The target was a bacterial RCK C-terminal domain-containing protein.

Target sequence: MLDTDVTISQTNYILGLIEQAIPDRAFIHLLNLRHADLAIIEATISEESPVAHQTVGEVDLPVSCVIAAIARRADVIVPGPDTEILPFDEIIAVTHRTEEDELRRLLVPD

Starting minibinder sequence: MSKKEKVLAAMRRAFRRIDESGDSPLSDEEIMMRVVEAVAAVLGEDGQVEYYRELFERRRRRR

This is the structural model for those sequences.
């Protein structure tokens, strides 16, 4: 006889994989510069992010990273040192490829 | 087109021009400055470019 519980469990496992693949895209690699080791990334700030409610000037970015814009709701902000980062902000940055992992850990906790 | 899409398009255009120019290598900082200048221009915030110049100058002094 078919074990209905096993079949349902395999289906739920697959649905769970699909839901994980629908990205909570907290850190997205948008574009590479072909002739240098730079990339444009987008990081979405969660409520749990260590940079939430800090100013841009307080964030200890890697030296080969820069925040170019902050997308907030329907607006886009050119940051200054006193610009506060809020939950659900989309940080648009230019980073050297070797510093992407450090930048990701700083902006998007595991 | 949303503001975000305009900003991303400006950043892509800046990167594309650098890739297509074939010029001698710009430093990472020069590339970053061109990108942030393009973003500030699209948003009409050219005054914020000075923040970036001061940022990169400070980073150079820390070396």

All interface structures were generated computationally, and the effects on binding were predicted from them rather than measured.

The first variant had glutamine in place of binder Met32 and ranked level with the parent sequence. Methionine had rested against target Ser64, Val66 and Val94. Glutamine stayed in contact with the valines and hydrogen-bonded to the backbone of Ser64 and Val94, which may have offset the loss of nonpolar surface. The mutation was not kept.

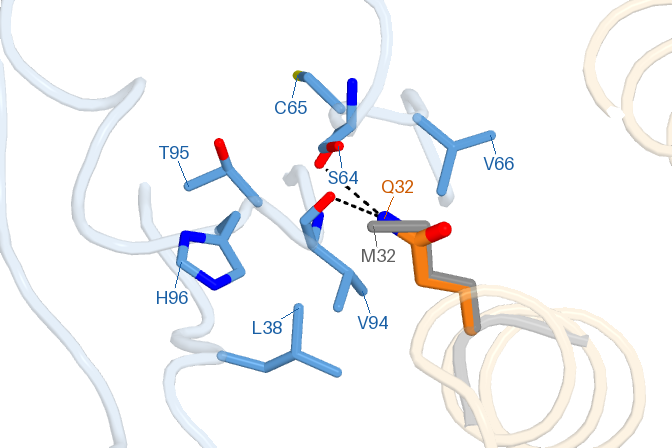
Glutamine (orange) in place of binder Met32 (gray), with target residues in blue, including Ser64, Val66 and Val94. Only one of the repeated predictions is pictured each time, with dashes for its possible hydrogen bonds; some don't hold up in repeat predictions, and the text doesn't count them.

Glutamate in place of Asp28, in the binder's second helix, left predicted affinity essentially unchanged. The longer side chain remained against target Leu38 and reached Ser64 with a hydrogen bond, while binder Asp19 lost its bond to the backbone of target Arg34. The parent sequence was retained.

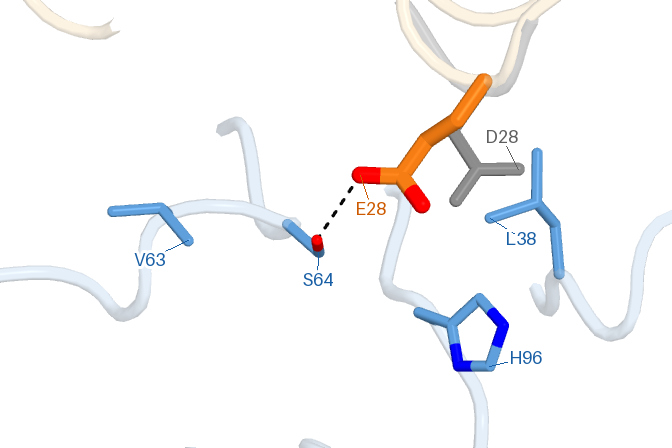
Glutamate in place of binder Asp28, with target Leu38, Val63, Ser64 and His96.

With aspartate in place of binder Met32, predicted affinity decreased sharply. Of methionine's partners on the target, only Val66 remained, and binder Phe15 and Val36 also lost nonpolar contacts. Unlike glutamine, aspartate formed no backbone hydrogen bonds, so its short, charged side chain probably paid for shedding water beside the valines without compensation.

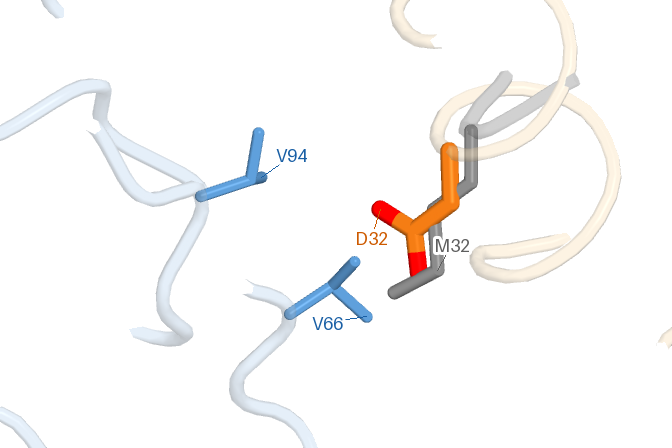
Aspartate in place of binder Met32 near target Val66 and Val94, with the earlier binder superimposed on the new pose.

A variant combining tyrosine in place of binder Asp19 with serine in place of Arg59 ranked lower. Asp19, in the first helix, had hydrogen-bonded to the backbone of target Arg34 and His35, whereas tyrosine merely leaned on His35. Arg59, in the third helix, had bonded to the backbone of target Val63 and Cys65, but the much shorter serine only grazed Val63. Either loss could have contributed.

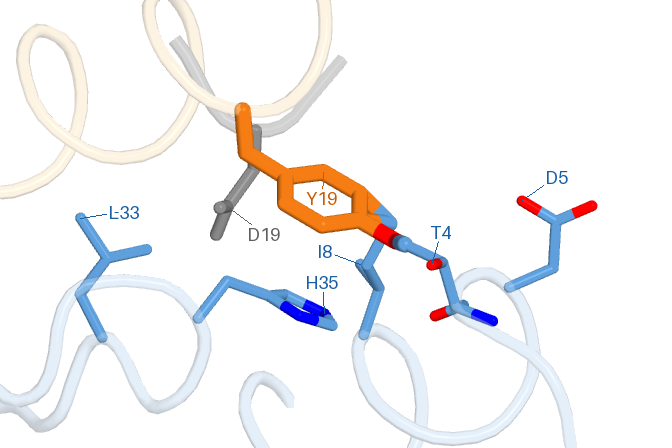
Tyrosine in place of binder Asp19 near target Leu33 and His35, with the earlier binder overlaid on the new pose.

Tyrosine in place of binder Arg59, tested alone, also decreased predicted affinity. The ring preserved contact with target Val63 but not the hydrogen bonds to the backbone of Val63 and Cys65. Together with the serine variant, this suggested that the site favored a long, flexible donor able to reach backbone carbonyls. The starting design remained the parent sequence.

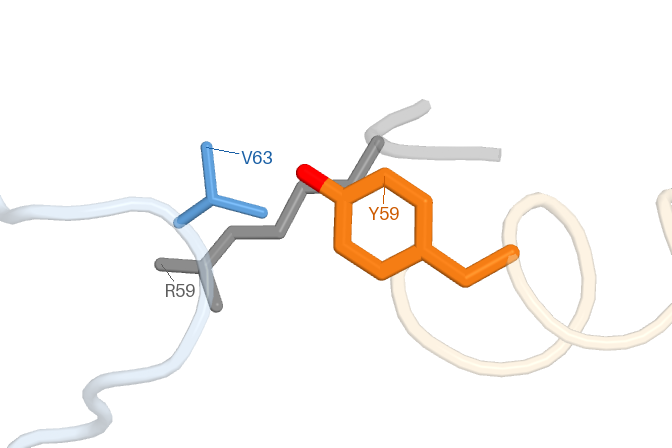
Tyrosine in place of binder Arg59 beside target Val63, with the earlier binder superimposed on the new pose.

Tyrosine in place of Lys4 and lysine in place of Phe15, both in the binder's first helix, together increased predicted affinity. Tyr4 exchanged salt bridges with target Glu42 and Glu90 for a hydrogen bond to Glu42, and lay against Ala71, Val76 and Ile92. Phe15 had covered a largely nonpolar patch that included target Leu31, Leu33, Leu38, Ile40 and Val94. Lys15 kept contact with Leu31 and Leu33 and hydrogen-bonded to the backbone of Asn32.

Nearby, target Arg34 gained a salt bridge with binder Asp28 and a hydrogen bond with the backbone of binder Leu26, and Asp28 also bonded to target Ser64. These polar links may have outweighed the lost packing, although this variant could not separate the two mutations. It became the parent sequence.

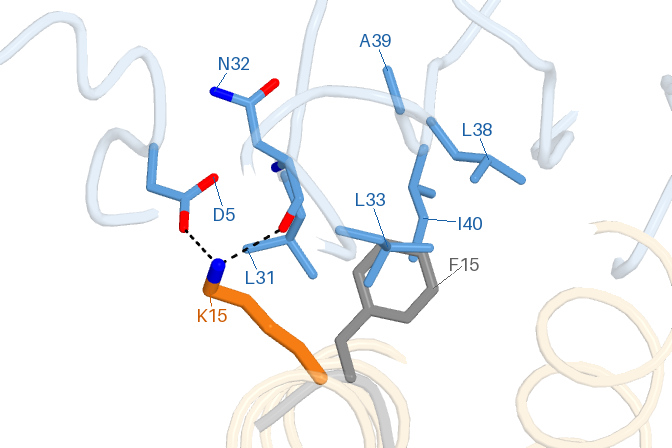
Lysine in place of binder Phe15, with target Leu31, Asn32, Leu33, Leu38 and Ile40.

The variant with glutamine in place of binder Val39 and phenylalanine in place of Tyr51 ranked far lower. Val39 had lightly brushed target Ala68, Ala69 and Val78, and Tyr51 had rested on the loop at Gly80 and Pro81. The variant could not be placed reliably on the target, so its contacts offered no explanation. A larger polar group may have fitted poorly at position 39, but removal of the tyrosine hydroxyl could also have mattered.

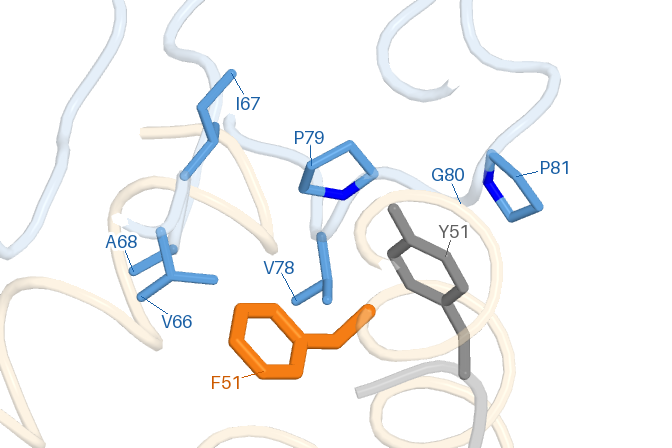
Phenylalanine in place of binder Tyr51 near target Val78, Gly80 and Pro81, with the variant laid onto the earlier design's pose.

Predicted affinity increased with glutamine in place of Glu45, in the loop between the binder's second and third helices. Glutamate had simply lain against target Val78, whereas glutamine hydrogen-bonded to its backbone. An amide can donate a hydrogen bond to a carbonyl, which a carboxylate cannot, and removing a charge beside a nonpolar residue may also have helped. This mutation was carried into the parent sequence.

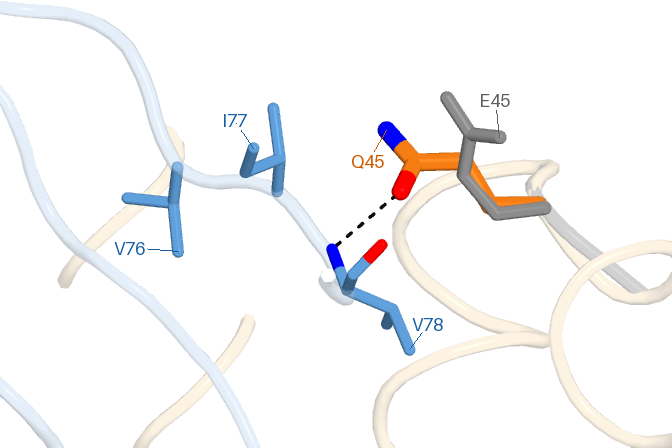
Glutamine in place of binder Glu45, with target Val76, Ile77 and Val78.

Arginine in place of Gln48, in the binder's third helix, made no appreciable difference to the ranking. Both residues touched target Val78 and hydrogen-bonded to its backbone. Arginine extended along Pro79 and Gly80, but this extra surface brought no evident benefit, and Gln48 was retained.

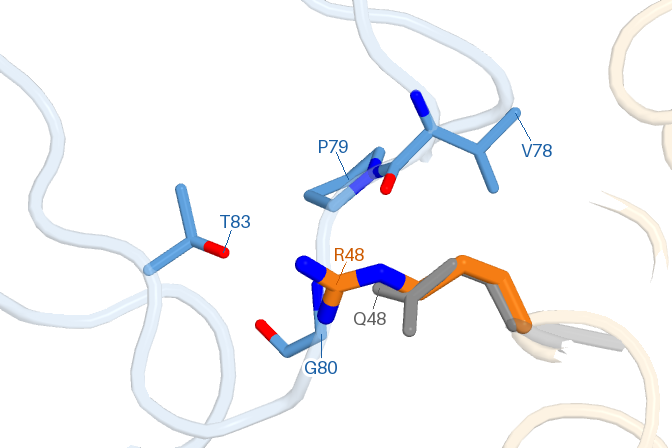
Arginine in place of binder Gln48, with target Val78, Pro79, Gly80 and Thr83.

When glycine in place of binder Met1 accompanied arginine in place of Gln48, predicted affinity again held steady. Neither residue at the N-terminus engaged the target consistently, and Arg48 reproduced the hydrogen bond to the backbone of target Val78 while touching Pro79. Neither mutation was adopted.

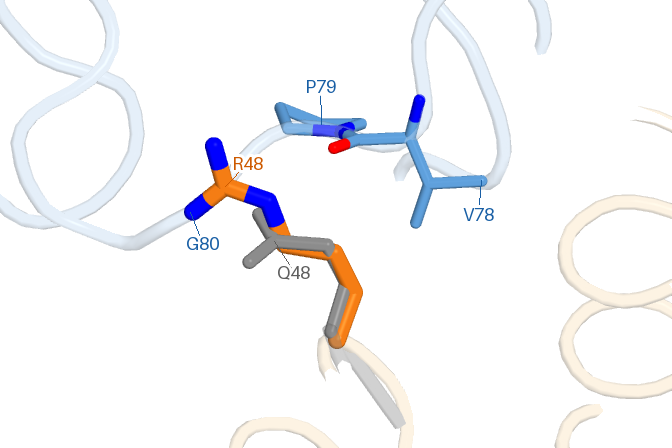
Arginine in place of binder Gln48, beside target Val78, Pro79 and Gly80.

Restoring phenylalanine in place of binder Lys15 decreased predicted affinity. The ring contacted target Leu31, Asn32, Leu33 and Ile40, but the hydrogen bond to the Asn32 backbone disappeared, as did the links from binder Asp19, Leu26 and Asp28 to target Arg34. This reversal isolated a benefit of Lys15, which was kept. Lysine probably suited the site because its aliphatic stem could lie against the leucines while its amine bonded to the backbone, in an arrangement that let Arg34 engage the binder.

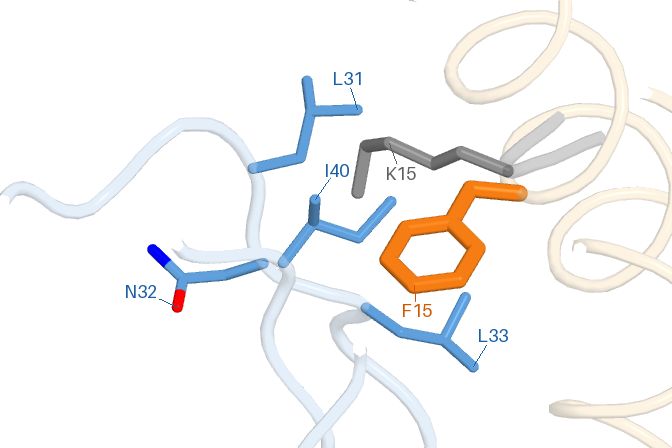
Phenylalanine in place of binder Lys15, with target Leu31, Asn32, Leu33 and Ile40.

Phenylalanine in place of binder Leu8, paired with proline in place of Leu43, ranked far below the parent sequence. Leu8 had only skimmed target Leu30, and the larger ring lay against both Leu30 and Leu31. Leu43, in the second helix, had rested on target Val76 and Ile77, while proline made no lasting contact. The lost packing and proline's tendency to disrupt helices offered a plausible cause, though a penalty from Phe8 could not be excluded.

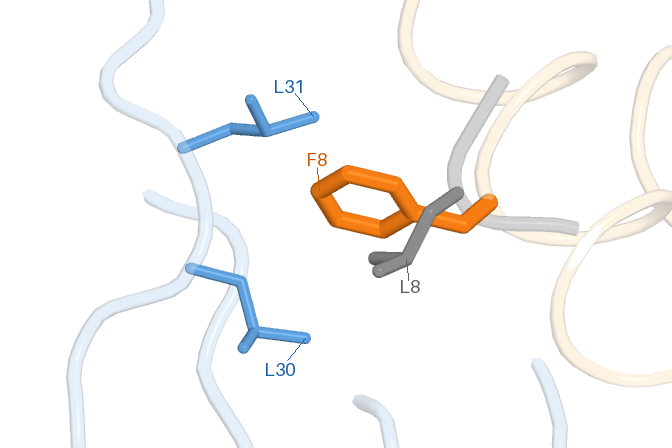
Phenylalanine in place of binder Leu8, with target Leu30 and Leu31.

The ranking was essentially unaffected by aspartate in place of Gly47, in the binder's third helix. Neither residue made a persistent contact with the target, which probably explained why the added charge was tolerated. The mutation was not carried forward.

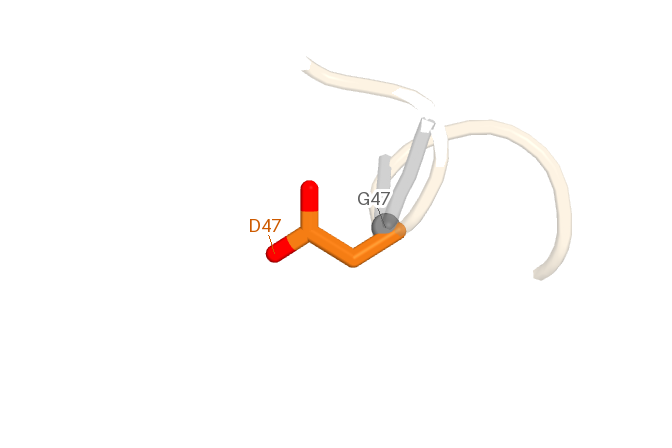
Aspartate in place of binder Gly47, with no target residue close enough to be drawn.

Glutamine in place of binder Met32 and arginine in place of Gln48 together ranked alongside the parent sequence, as each had separately. Gln32 again replaced some methionine packing with hydrogen bonds to the backbone of target Ser64 and Val94, and Arg48 preserved the bond to the Val78 backbone. Combining these neutral mutations revealed no additional benefit, and neither was kept.

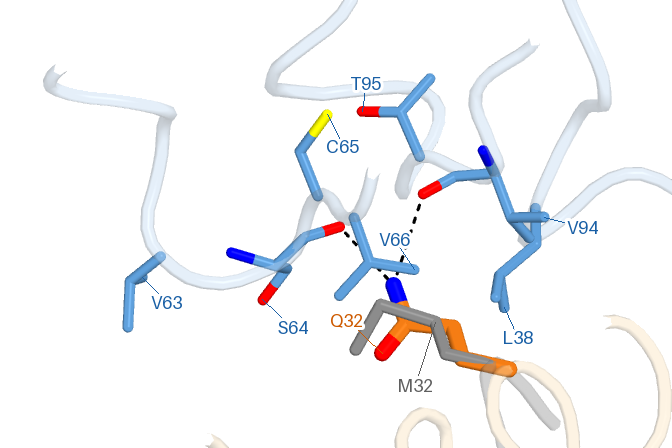
Glutamine in place of binder Met32, with target Leu38, Ser64, Cys65, Val66 and Val94.

Returning to lysine in place of binder Tyr4 produced no clear change in predicted affinity. Salt bridges with target Glu42 and Glu90 replaced tyrosine's hydrogen bond to Glu42 and its contact with Ile92, apparently an even exchange. Tyr4 stayed in the parent sequence, but the two reversals pointed to Lys15 as the main source of their earlier joint gain.

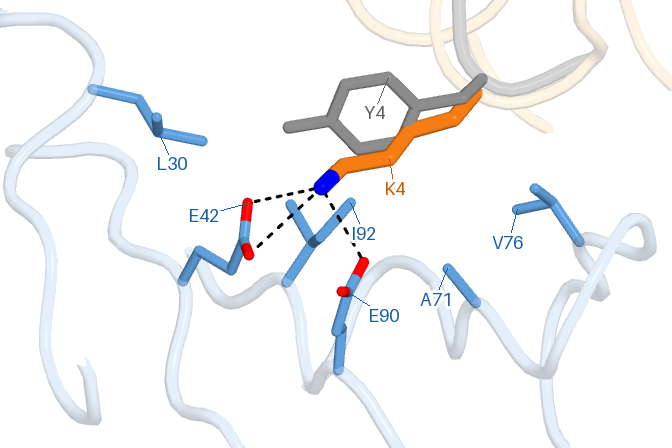
Lysine in place of binder Tyr4, with target Glu42, Glu90 and Ile92.

A large decrease in predicted affinity followed the introduction of leucine in place of binder Ile18 and tyrosine in place of Gln45. Position 18 remained marginal, its faint contact shifting from target Leu33 and Arg34 to His35. Tyr45 lay against target Val78 without glutamine's backbone hydrogen bond, and binder Asp19, Leu26 and Asp28 lost their polar links to target Arg34. Both regions could have contributed, so the decrease could not be assigned to either mutation.

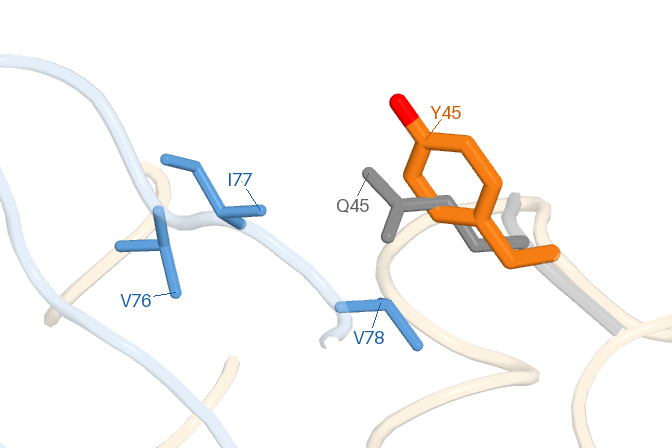
Tyrosine in place of binder Gln45, with target Val76, Ile77 and Val78.

Threonine in place of Pro25, in the loop after the binder's first helix, ranked about the same and was not adopted. Neither residue steadily touched the target. Hydrogen bonds from binder Asp19 to the target Arg34 backbone and from binder Asp28 to target Ser64 were lost, suggesting that these particular bonds contributed little.

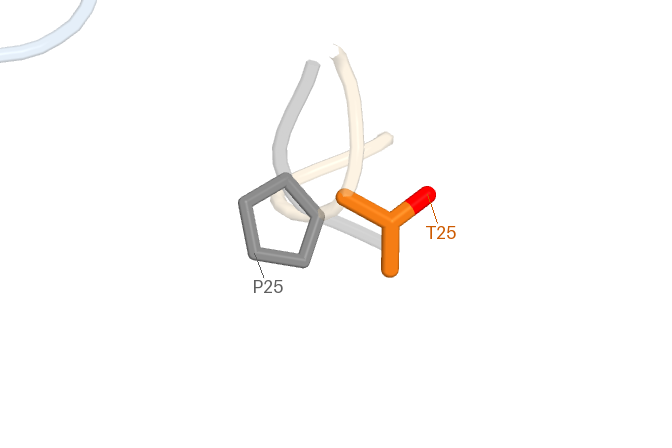
Threonine in place of binder Pro25, with no target residue near enough to be shown.

The best design carried tyrosine in place of Lys4, lysine in place of Phe15 and glutamine in place of Glu45. It ranked higher than the starting design, and its interface was predicted with confidence.

Final sequence: MSKYEKVLAAMRRAKRRIDESGDSPLSDEEIMMRVVEAVAAVLGQDGQVEYYRELFERRRRRR

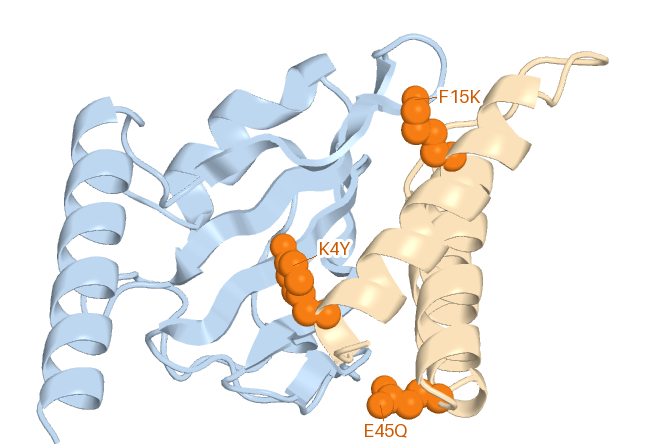
The final complex, with the target in pale blue, the binder in pale orange and side chains that differ from the start as orange spheres.

Overall, the predictions favored a nonpolar core bordered by hydrogen bonds to the target's backbone. In the modelled core, binder Met11, Ile31, Met32, Val35, Val36 and Phe56 covered target Leu33, Leu38, Ile40, Val66, Ala68, Ile92 and Val94, while binder Val7, Val39, Leu43, Tyr51 and Tyr52 covered the stretch from target Val76 to Pro81. Most of these positions were not varied individually. The clearest preferences were for hydrogen-bond donors: binder Lys15 at target Asn32, Gln45 at Val78, and Arg59 at Val63 and Cys65. Links from binder Leu26 and Asp28 to target Arg34 accompanied the higher-ranking designs. Binder position 32 accepted methionine or glutamine, position 48 glutamine or arginine, and position 4 tyrosine or lysine facing the target's Glu42.

The predictions disfavored aspartate at binder position 32, glutamate at 45, and the aromatic residues tested at 15 and 59, which gave up backbone hydrogen bonds. Proline at 43, glutamine at 39 and tyrosine at 19 or 45 also warranted caution, although they and their accompanying mutations were assessed only in pairs. Mutations away from the interface, at positions 1, 25 and 47, offered no predicted gain.